Fitting a minibinder to a PepSY domain protein

How does a binder cover a surface where greasy and charged groups sit side by side? On the target, a PepSY domain-containing protein from Paracoccus, a helix displays alanines, leucines and a tryptophan alongside an aspartate, with polar loops nearby. Burying nonpolar surface is generally favorable, but polar groups that give up water need new partners.

Target sequence: MKHGYPATLLLCLSLGTPMAAHASSEAAWDLLRQDLTAACKRLAQEIAPDAEISLRLNEFGSESYAVALVTMEKSAGPELSVCVYDKQSGQAQLTTAFPEAEE

Starting binder, a helical protein of 92 residues: PTPRQYVSLIMSLIHKAARGDEEVLELIVELTIEIVAENSPEDVREIIRLLEEKREEVENAPDAGSPETQLVIAITSATIELFKALLEIKEN

Computed backbone of the complex, before any changes:
């Protein structure tokens, strides 16, 4: 049974770097998290350059999108927005701040 | 992760590769090998079905004629064939 050289080569590559390698699925999810974080922080910093930015990621998101909850710590108090990352284009958008619930 | 979550991840990597991040191609391959090794044949078959569905969606998109979209289709096709080949090896 010959499936061609790509399958054999790929298997060898997976086994060839155990000390330096991370599990491939872990590396792939890390990359998505990195891209999501970078895009969303950049947008938040543009809107609130003096605010401390924190993110809560949902990289699984939906079929086409990953999302992050973005908290911008401003002098008037924290503001919460949602960052929507398009997995296909690599572009993100940030919502306007969510209104605070009344006490 | 579910088969749908794997397919979403794979497609995000394929699009990233098509945008010019060629290093991601090697990661796509390594991920495919790992998924087949670590998941049931039933889950792998579902992943293949979903990838075929995604390829059809991309083929029917308004920008299907663009070079970038054609590259997405080509990489997706190669990935599907790799999944199928590895699954056959695992089951035999």
């Amino acid at each position: 049974m010959k499936h061609g050289y790509p399958a054999t080569l790929l298997l060898c590559l997976s086994l060839g770097t155990p000390m330096a390698a991370h599990a491939s699925s872990e590396a792939a999810w890390d990359l998505l998290r990195q891209d999501l974080t970078a895009a969303c922080k950049r947008l938040a910093q543009e809107i609130a350059p003096d605010a401390e930015i924190s993110l809560r990621l949902n990289e699984f998101g939906s079929e086409s999108y990953a999302v992050a909850l973005v908290t911008m710590e401003k002098s008037a108090g924290p503001e919460l927005s949602v960052c929507v990352y398009d997995k296909q284009s690599g572009q993100a958008q940030l919502t306007t701040a969510f209104p605070e619930a009344e006490e | 992760p579910t088969p749908r979550q794997y397919v979403s991840l794979i497609m995000s990597l394929i699009h990233k590769a098509a945008r010019g991040d060629e290093e991601v191609l090697e990661l796509i391959v390594e991920l495919t090998i790992e998924i087949v090794a670590e998941n049931s044949p039933e889950d792998v078959r579902e992943i293949i079905r979903l990838l075929e569905e995604k390829r059809e969606e991309v083929e029917n998109a308004p920008d299907a004629g663009s070079p970038e979209t054609q590259l997405v289709i080509a990489i997706t096709s190669a990935t599907i064939e790799l999944f199928k080949a590895l699954l056959e090896i695992k089951e035999n």

All structures and binding effects here come from computation, and none is an experimental observation. Each variant is built from and compared with the parent sequence, the best design so far, and its edits carry forward only if it becomes the new parent. Edits always refer to the binder.

We begin with Y6W in helix 1, where the tyrosine has no lasting contact with the target. Predicted affinity increases, and the edit is kept. The tryptophan rests against target S25, probably because its larger ring reaches further.

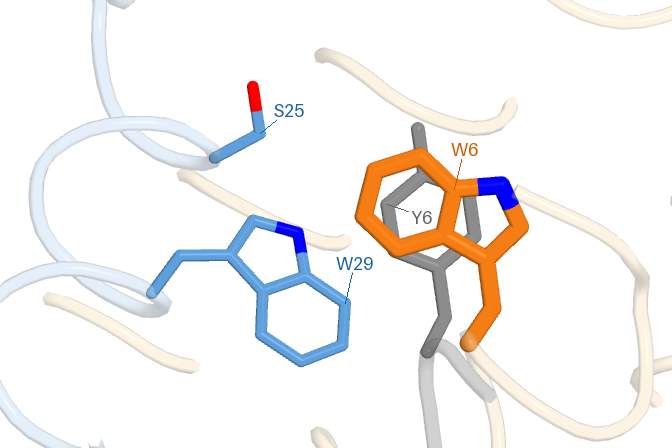
Y6W near target S25 and W29, with the old side chain gray, the new one orange and target residues blue. Only one of the repeated predictions is pictured each time, with dashes for its possible hydrogen bonds; the text goes by what most predictions agree on, which may be fewer bonds.

S12W replaces a small helix 1 side chain that lies against target K87. Computed binding goes up, and this becomes the parent sequence. The tryptophan touches target L31, L32, D35 and K87 and forms a hydrogen bond with target Y85. An indole offers both a broad nonpolar face and an NH donor, which plausibly suits this mixed surface.

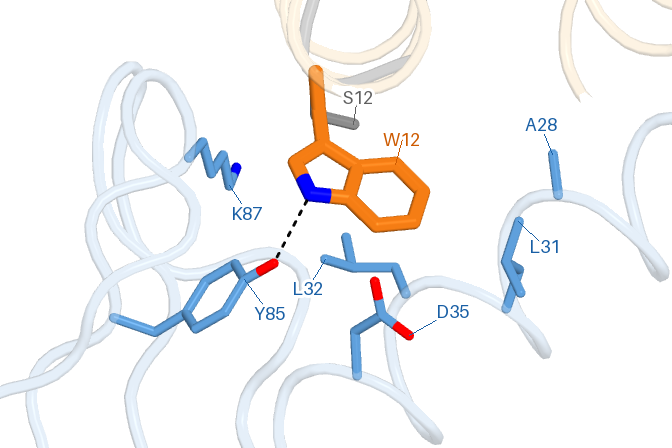
S12W with target A28, L31, L32, D35, Y85 and K87.

One turn along, H15F changes a histidine that rests on target Q88. The variant ranks far worse. The binder shifts, the phenylalanine finds no steady partner, binder R19 loses its hydrogen bond to the target S89 backbone, and binder K54 stops packing against target E63. The cost seems to be spread across the interface.

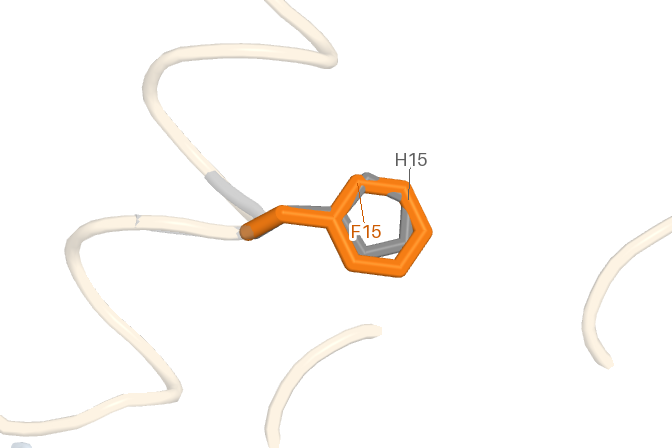
H15F, with the parent overlaid on the variant's pose and no target residue near enough to draw.

L13F enlarges a helix 1 leucine that only grazes target A28 and L31. It comes out behind in the prediction. The ring now presses on both, and binder P1, Q5 and W6 reach target W29. However, binder K16 loses target L31, and binder L27 loses target S24 and A28. The added bulk may displace its neighbors.

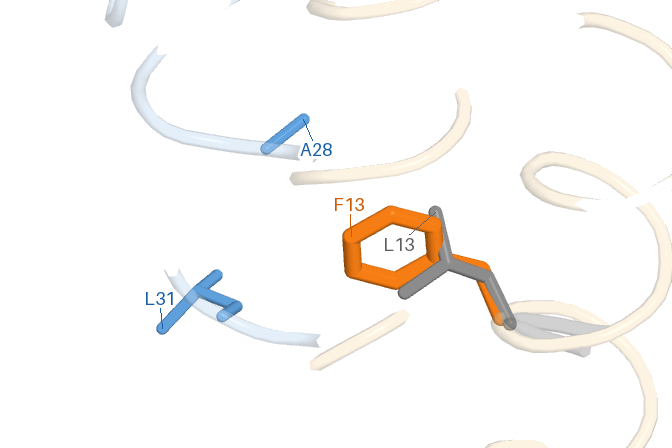
L13F with target A28 and L31, the parent overlaid on the variant's pose.

The next variant combines H15F, at the contact with target Q88, with V29A in helix 2 and A85V in helix 4, where neither old residue steadily touches the target. It outperforms the parent sequence in silico, and all three edits carry forward. Binder F15 now lies against target Q88, while the other two positions remain off the interface. Since H15F alone fares poorly, the accompanying edits may adjust the binder's own packing to accommodate it, but their separate roles are unknown.

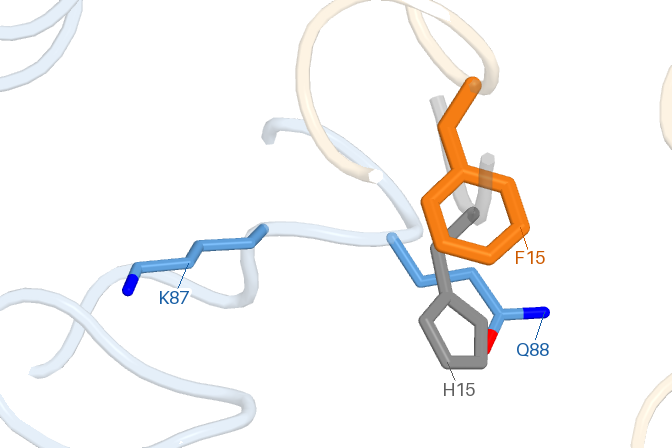
H15F with target K87 and Q88.

S8Q, L9N and R19G arrive together in helix 1. The serine forms hydrogen bonds with target K87 and the target E63 backbone, the leucine covers target A28 and W29, and the arginine bonds to the backbone of target Q88 and S89. Predicted affinity decreases sharply, and the binder cannot be placed reliably. Lost hydrogen bonds, lost nonpolar surface and glycine's weak helix preference could all contribute.

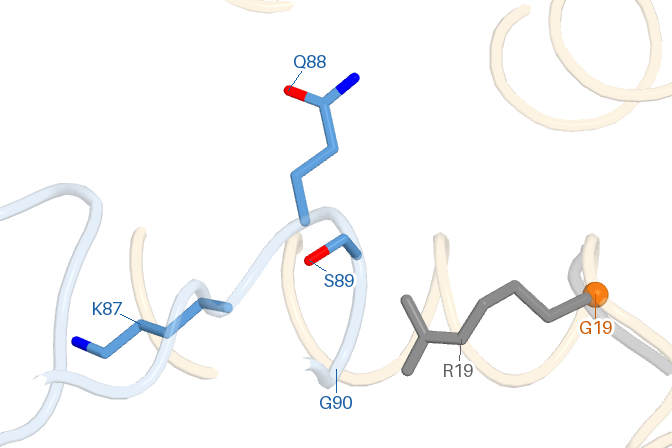
R19G with target K87, Q88, S89 and G90, the variant overlaid on the parent's pose.

In helix 2, L27V shortens a side chain that spans target S24, A27 and A28. Computed binding goes down. In a shifted pose, the valine meets target A28 and L31, binder L9 gains target L32, and binder K16 loses target L31. Leucine's reach probably helps seat the binder along the target helix.

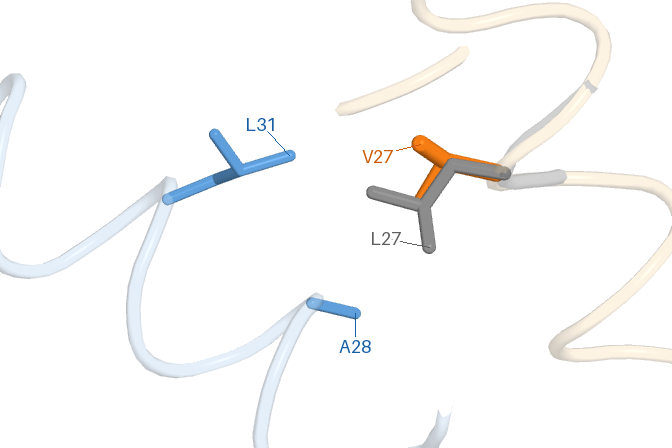
L27V with target A28 and L31, the parent overlaid on the variant's pose.

W6I, W12Y and F15R alter three aromatics, which respectively touch target S25, the patch around target L32 and Y85, and target Q88. The variant falls far behind in the prediction. The isoleucine makes no steady contact, while the arginine stays on target Q88. The tyrosine forms hydrogen bonds with target D35 and Y85 but misses target L31, and binder R19 stops packing against target S89. Reduced packing may outweigh the added hydrogen bond, though no single edit can be blamed.

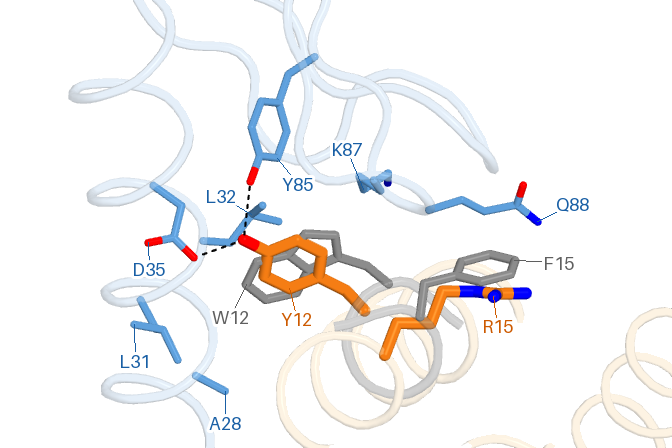
W12Y and F15R with target A28, L31, L32, D35, Y85, K87 and Q88.

L9P replaces the leucine lying on target A28 and W29. Computed binding goes down steeply. The binder adopts a different pose in which the proline has no steady contact. Proline lacks a backbone NH, so it likely distorts helix 1 as well as removing the leucine's packing.

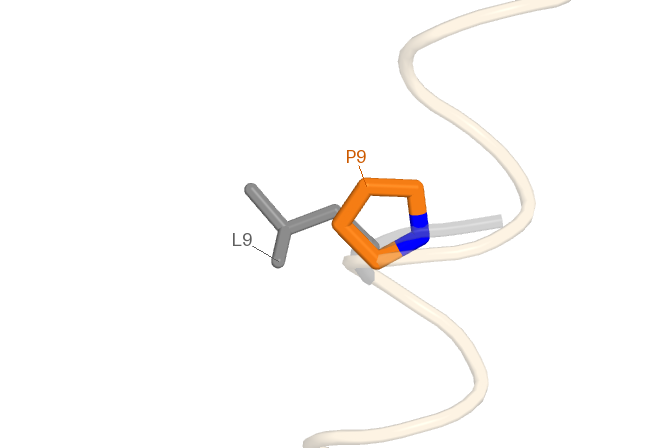
L9P, with the parent overlaid on the variant's pose and no target residue within drawing range.

Q5N, F15A and K16L all fall in helix 1. The glutamine touches target F60, the phenylalanine touches target Q88, and the lysine lies along target L31 while forming a salt bridge with target D35. The variant greatly underperforms in silico. No dependable pose emerges, so contacts cannot explain the result, although leucine cannot supply that salt bridge.

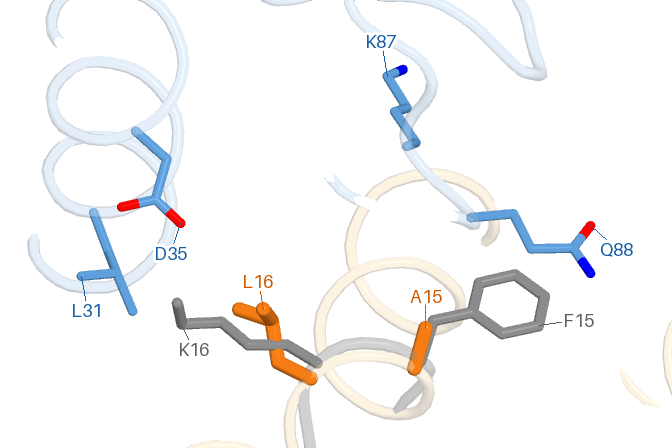
K16L and F15A with target L31, D35, K87 and Q88, the variant overlaid on the parent's pose.

Now consider L9Q, K16Q and V24T. The leucine covers target A28 and W29, the lysine engages target L31 and D35, and the helix 2 valine brushes target L31. This combination ranks far worse. Binder Q9 keeps both partners and adds target L32 and a hydrogen bond to the target A28 backbone. Yet binder Q16 only skims target Y85, and binder T24 has no steady contact. Losing the salt bridge and putting a polar group on a greasy patch are both plausible costs.

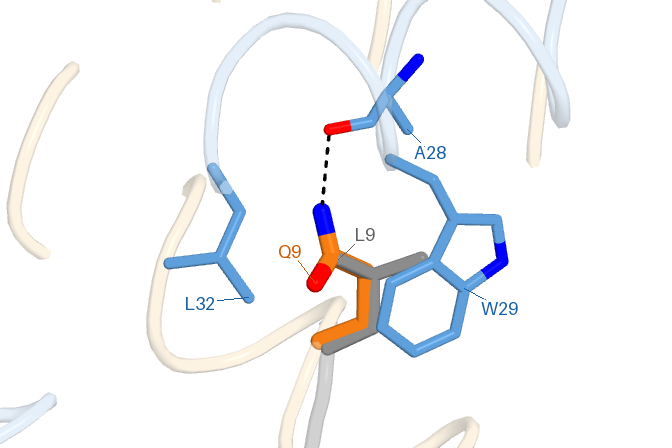
L9Q with target A28, W29 and L32.

L13F returns on the current parent sequence, where the leucine still grazes target A28 and L31. Predicted affinity decreases. The ring again settles on both, while binder K16 and L27 lose the same contacts as before. Gains at target W29 and L32 apparently do not compensate.

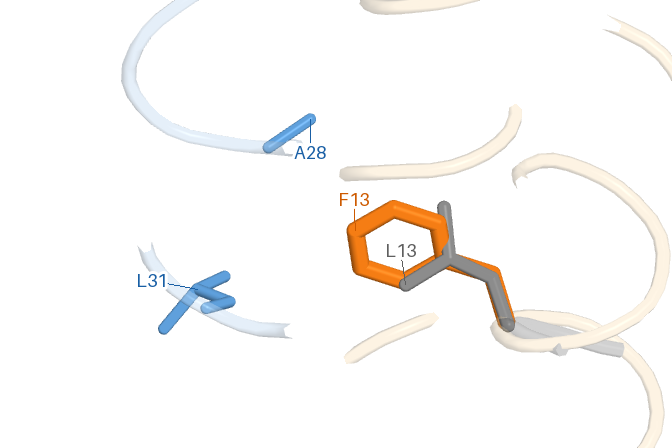
L13F beside target A28 and L31, the parent overlaid on the variant's pose.

W12F swaps the aromatic that covers target L31, L32, D35 and K87 and forms a hydrogen bond with target Y85. It comes out far behind in the prediction. Phenylalanine touches all of these, but the hydrogen bond disappears and the pose moves, suggesting that a nonpolar ring alone is insufficient here.

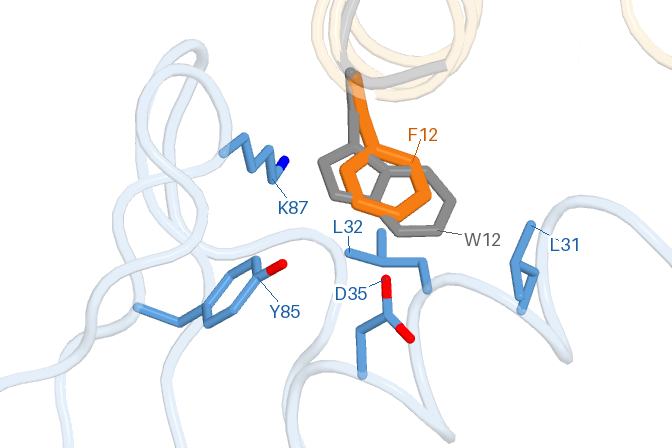
W12F with target L31, L32, D35, Y85 and K87, the parent overlaid on the variant's pose.

W12R puts a positive charge in place of that same tryptophan, beside target D35. Computed binding goes down by a wide margin. In a shifted pose, the arginine makes a salt bridge with target D35 and a hydrogen bond with target Y85, but leaves target L31 and L32. The position appears to need nonpolar coverage and a donor together.

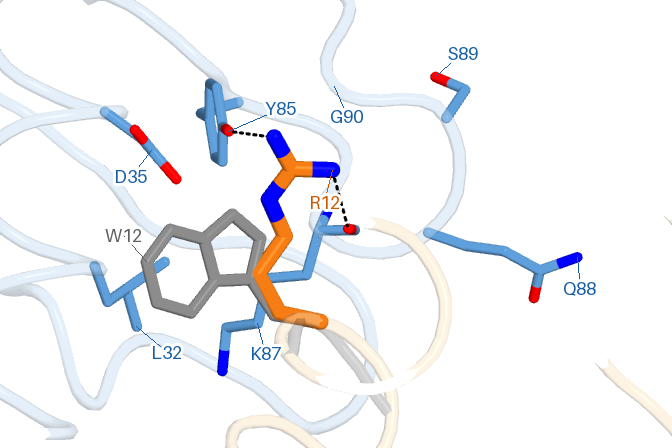
W12R with target L32, D35, Y85, K87, Q88, S89 and G90, the parent overlaid on the variant's pose.

R19Q changes the arginine that forms hydrogen bonds with the backbone of target Q88 and S89. Predicted affinity decreases greatly, and the binder's placement becomes uncertain. Glutamine is shorter and has fewer donors, so it may be unable to hold this loop.

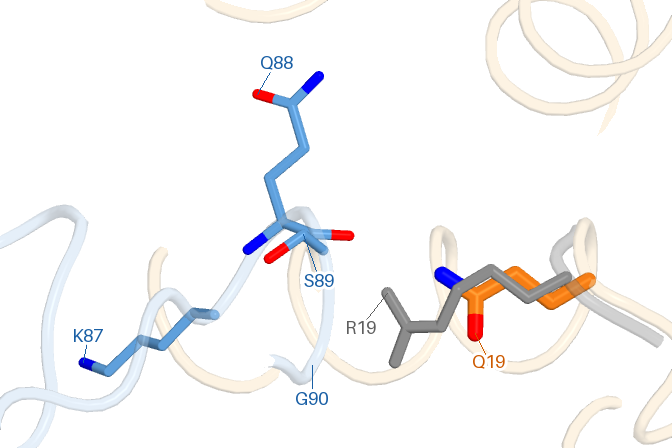
R19Q with target K87, Q88, S89 and G90, the variant overlaid on the parent's pose.

E26D shortens a helix 2 glutamate with no regular target partner. The variant ranks about the same, and the parent sequence stays. The aspartate also makes no steady contact and keeps the charge, which probably explains the indifference.

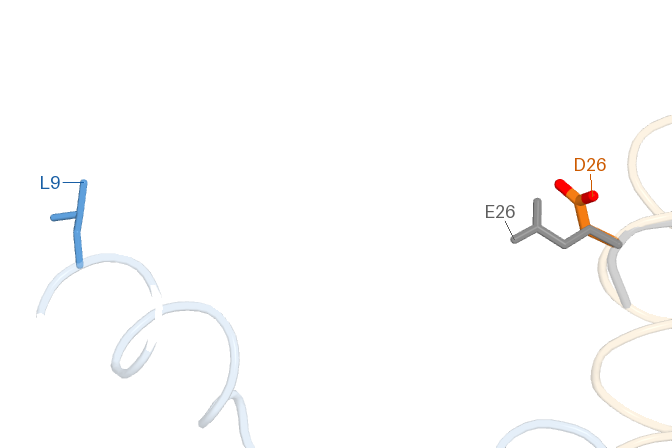
E26D with target L9.

L13V trims the leucine that lightly meets target A28 and L31. It underperforms in silico. Valine brushes only target A28, and binder K16 loses target L31. Both larger and smaller replacements disturb that lysine contact, so leucine may help position its neighbor.

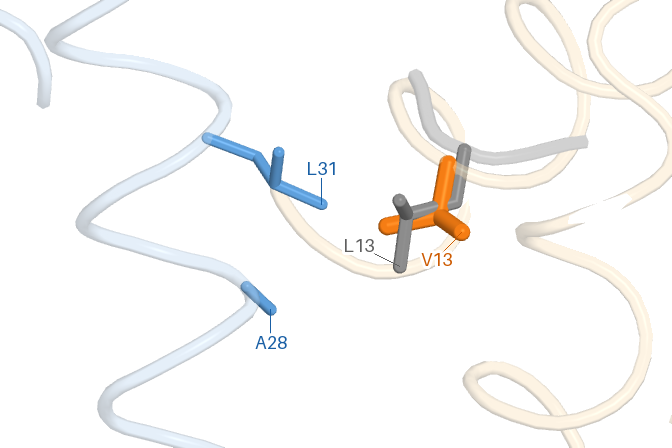
L13V with target A28 and L31.

The best design carries Y6W, S12W, H15F, V29A and A85V. It ranks far better than the start, and its interface is predicted with confidence.

Final sequence: PTPRQWVSLIMWLIFKAARGDEEVLELIAELTIEIVAENSPEDVREIIRLLEEKREEVENAPDAGSPETQLVIAITSATIELFKVLLEIKEN

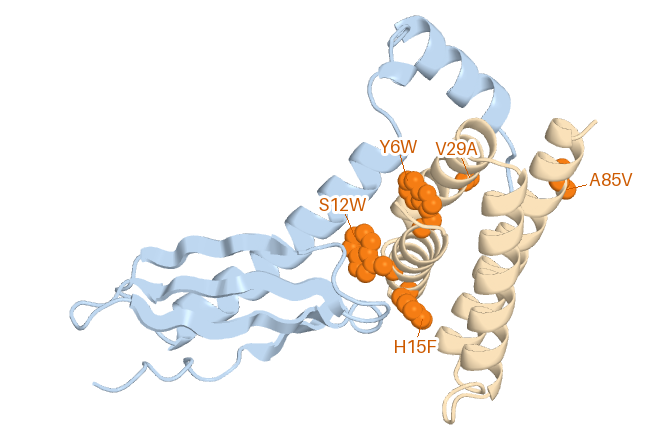
The whole final complex, with the target pale blue, the binder pale orange and side chains that differ from the start as orange spheres.

The predictions favor an interface carried mainly by binder helix 1. Position 12 prefers tryptophan, which covers target L31 and L32 while forming a hydrogen bond with target Y85, and position 19 prefers arginine against the backbone of target Q88 and S89. Tryptophan is favored at binder position 6, and leucine at 13 and 27. Binder L9 on target A28 and W29, and binder K16 paired with target D35, also look worth keeping, though that evidence comes from combined edits or proline. Binder F15 is favored only in the company of V29A and A85V. Binder E34 and K54 supply polar contacts whose value is untested.

The predictions disfavor proline within helix 1, shorter side chains at binder positions 19 and 27, resizing position 13, and giving up either packing or hydrogen bonding at position 12. They also caution against adding contacts at the expense of those already in place.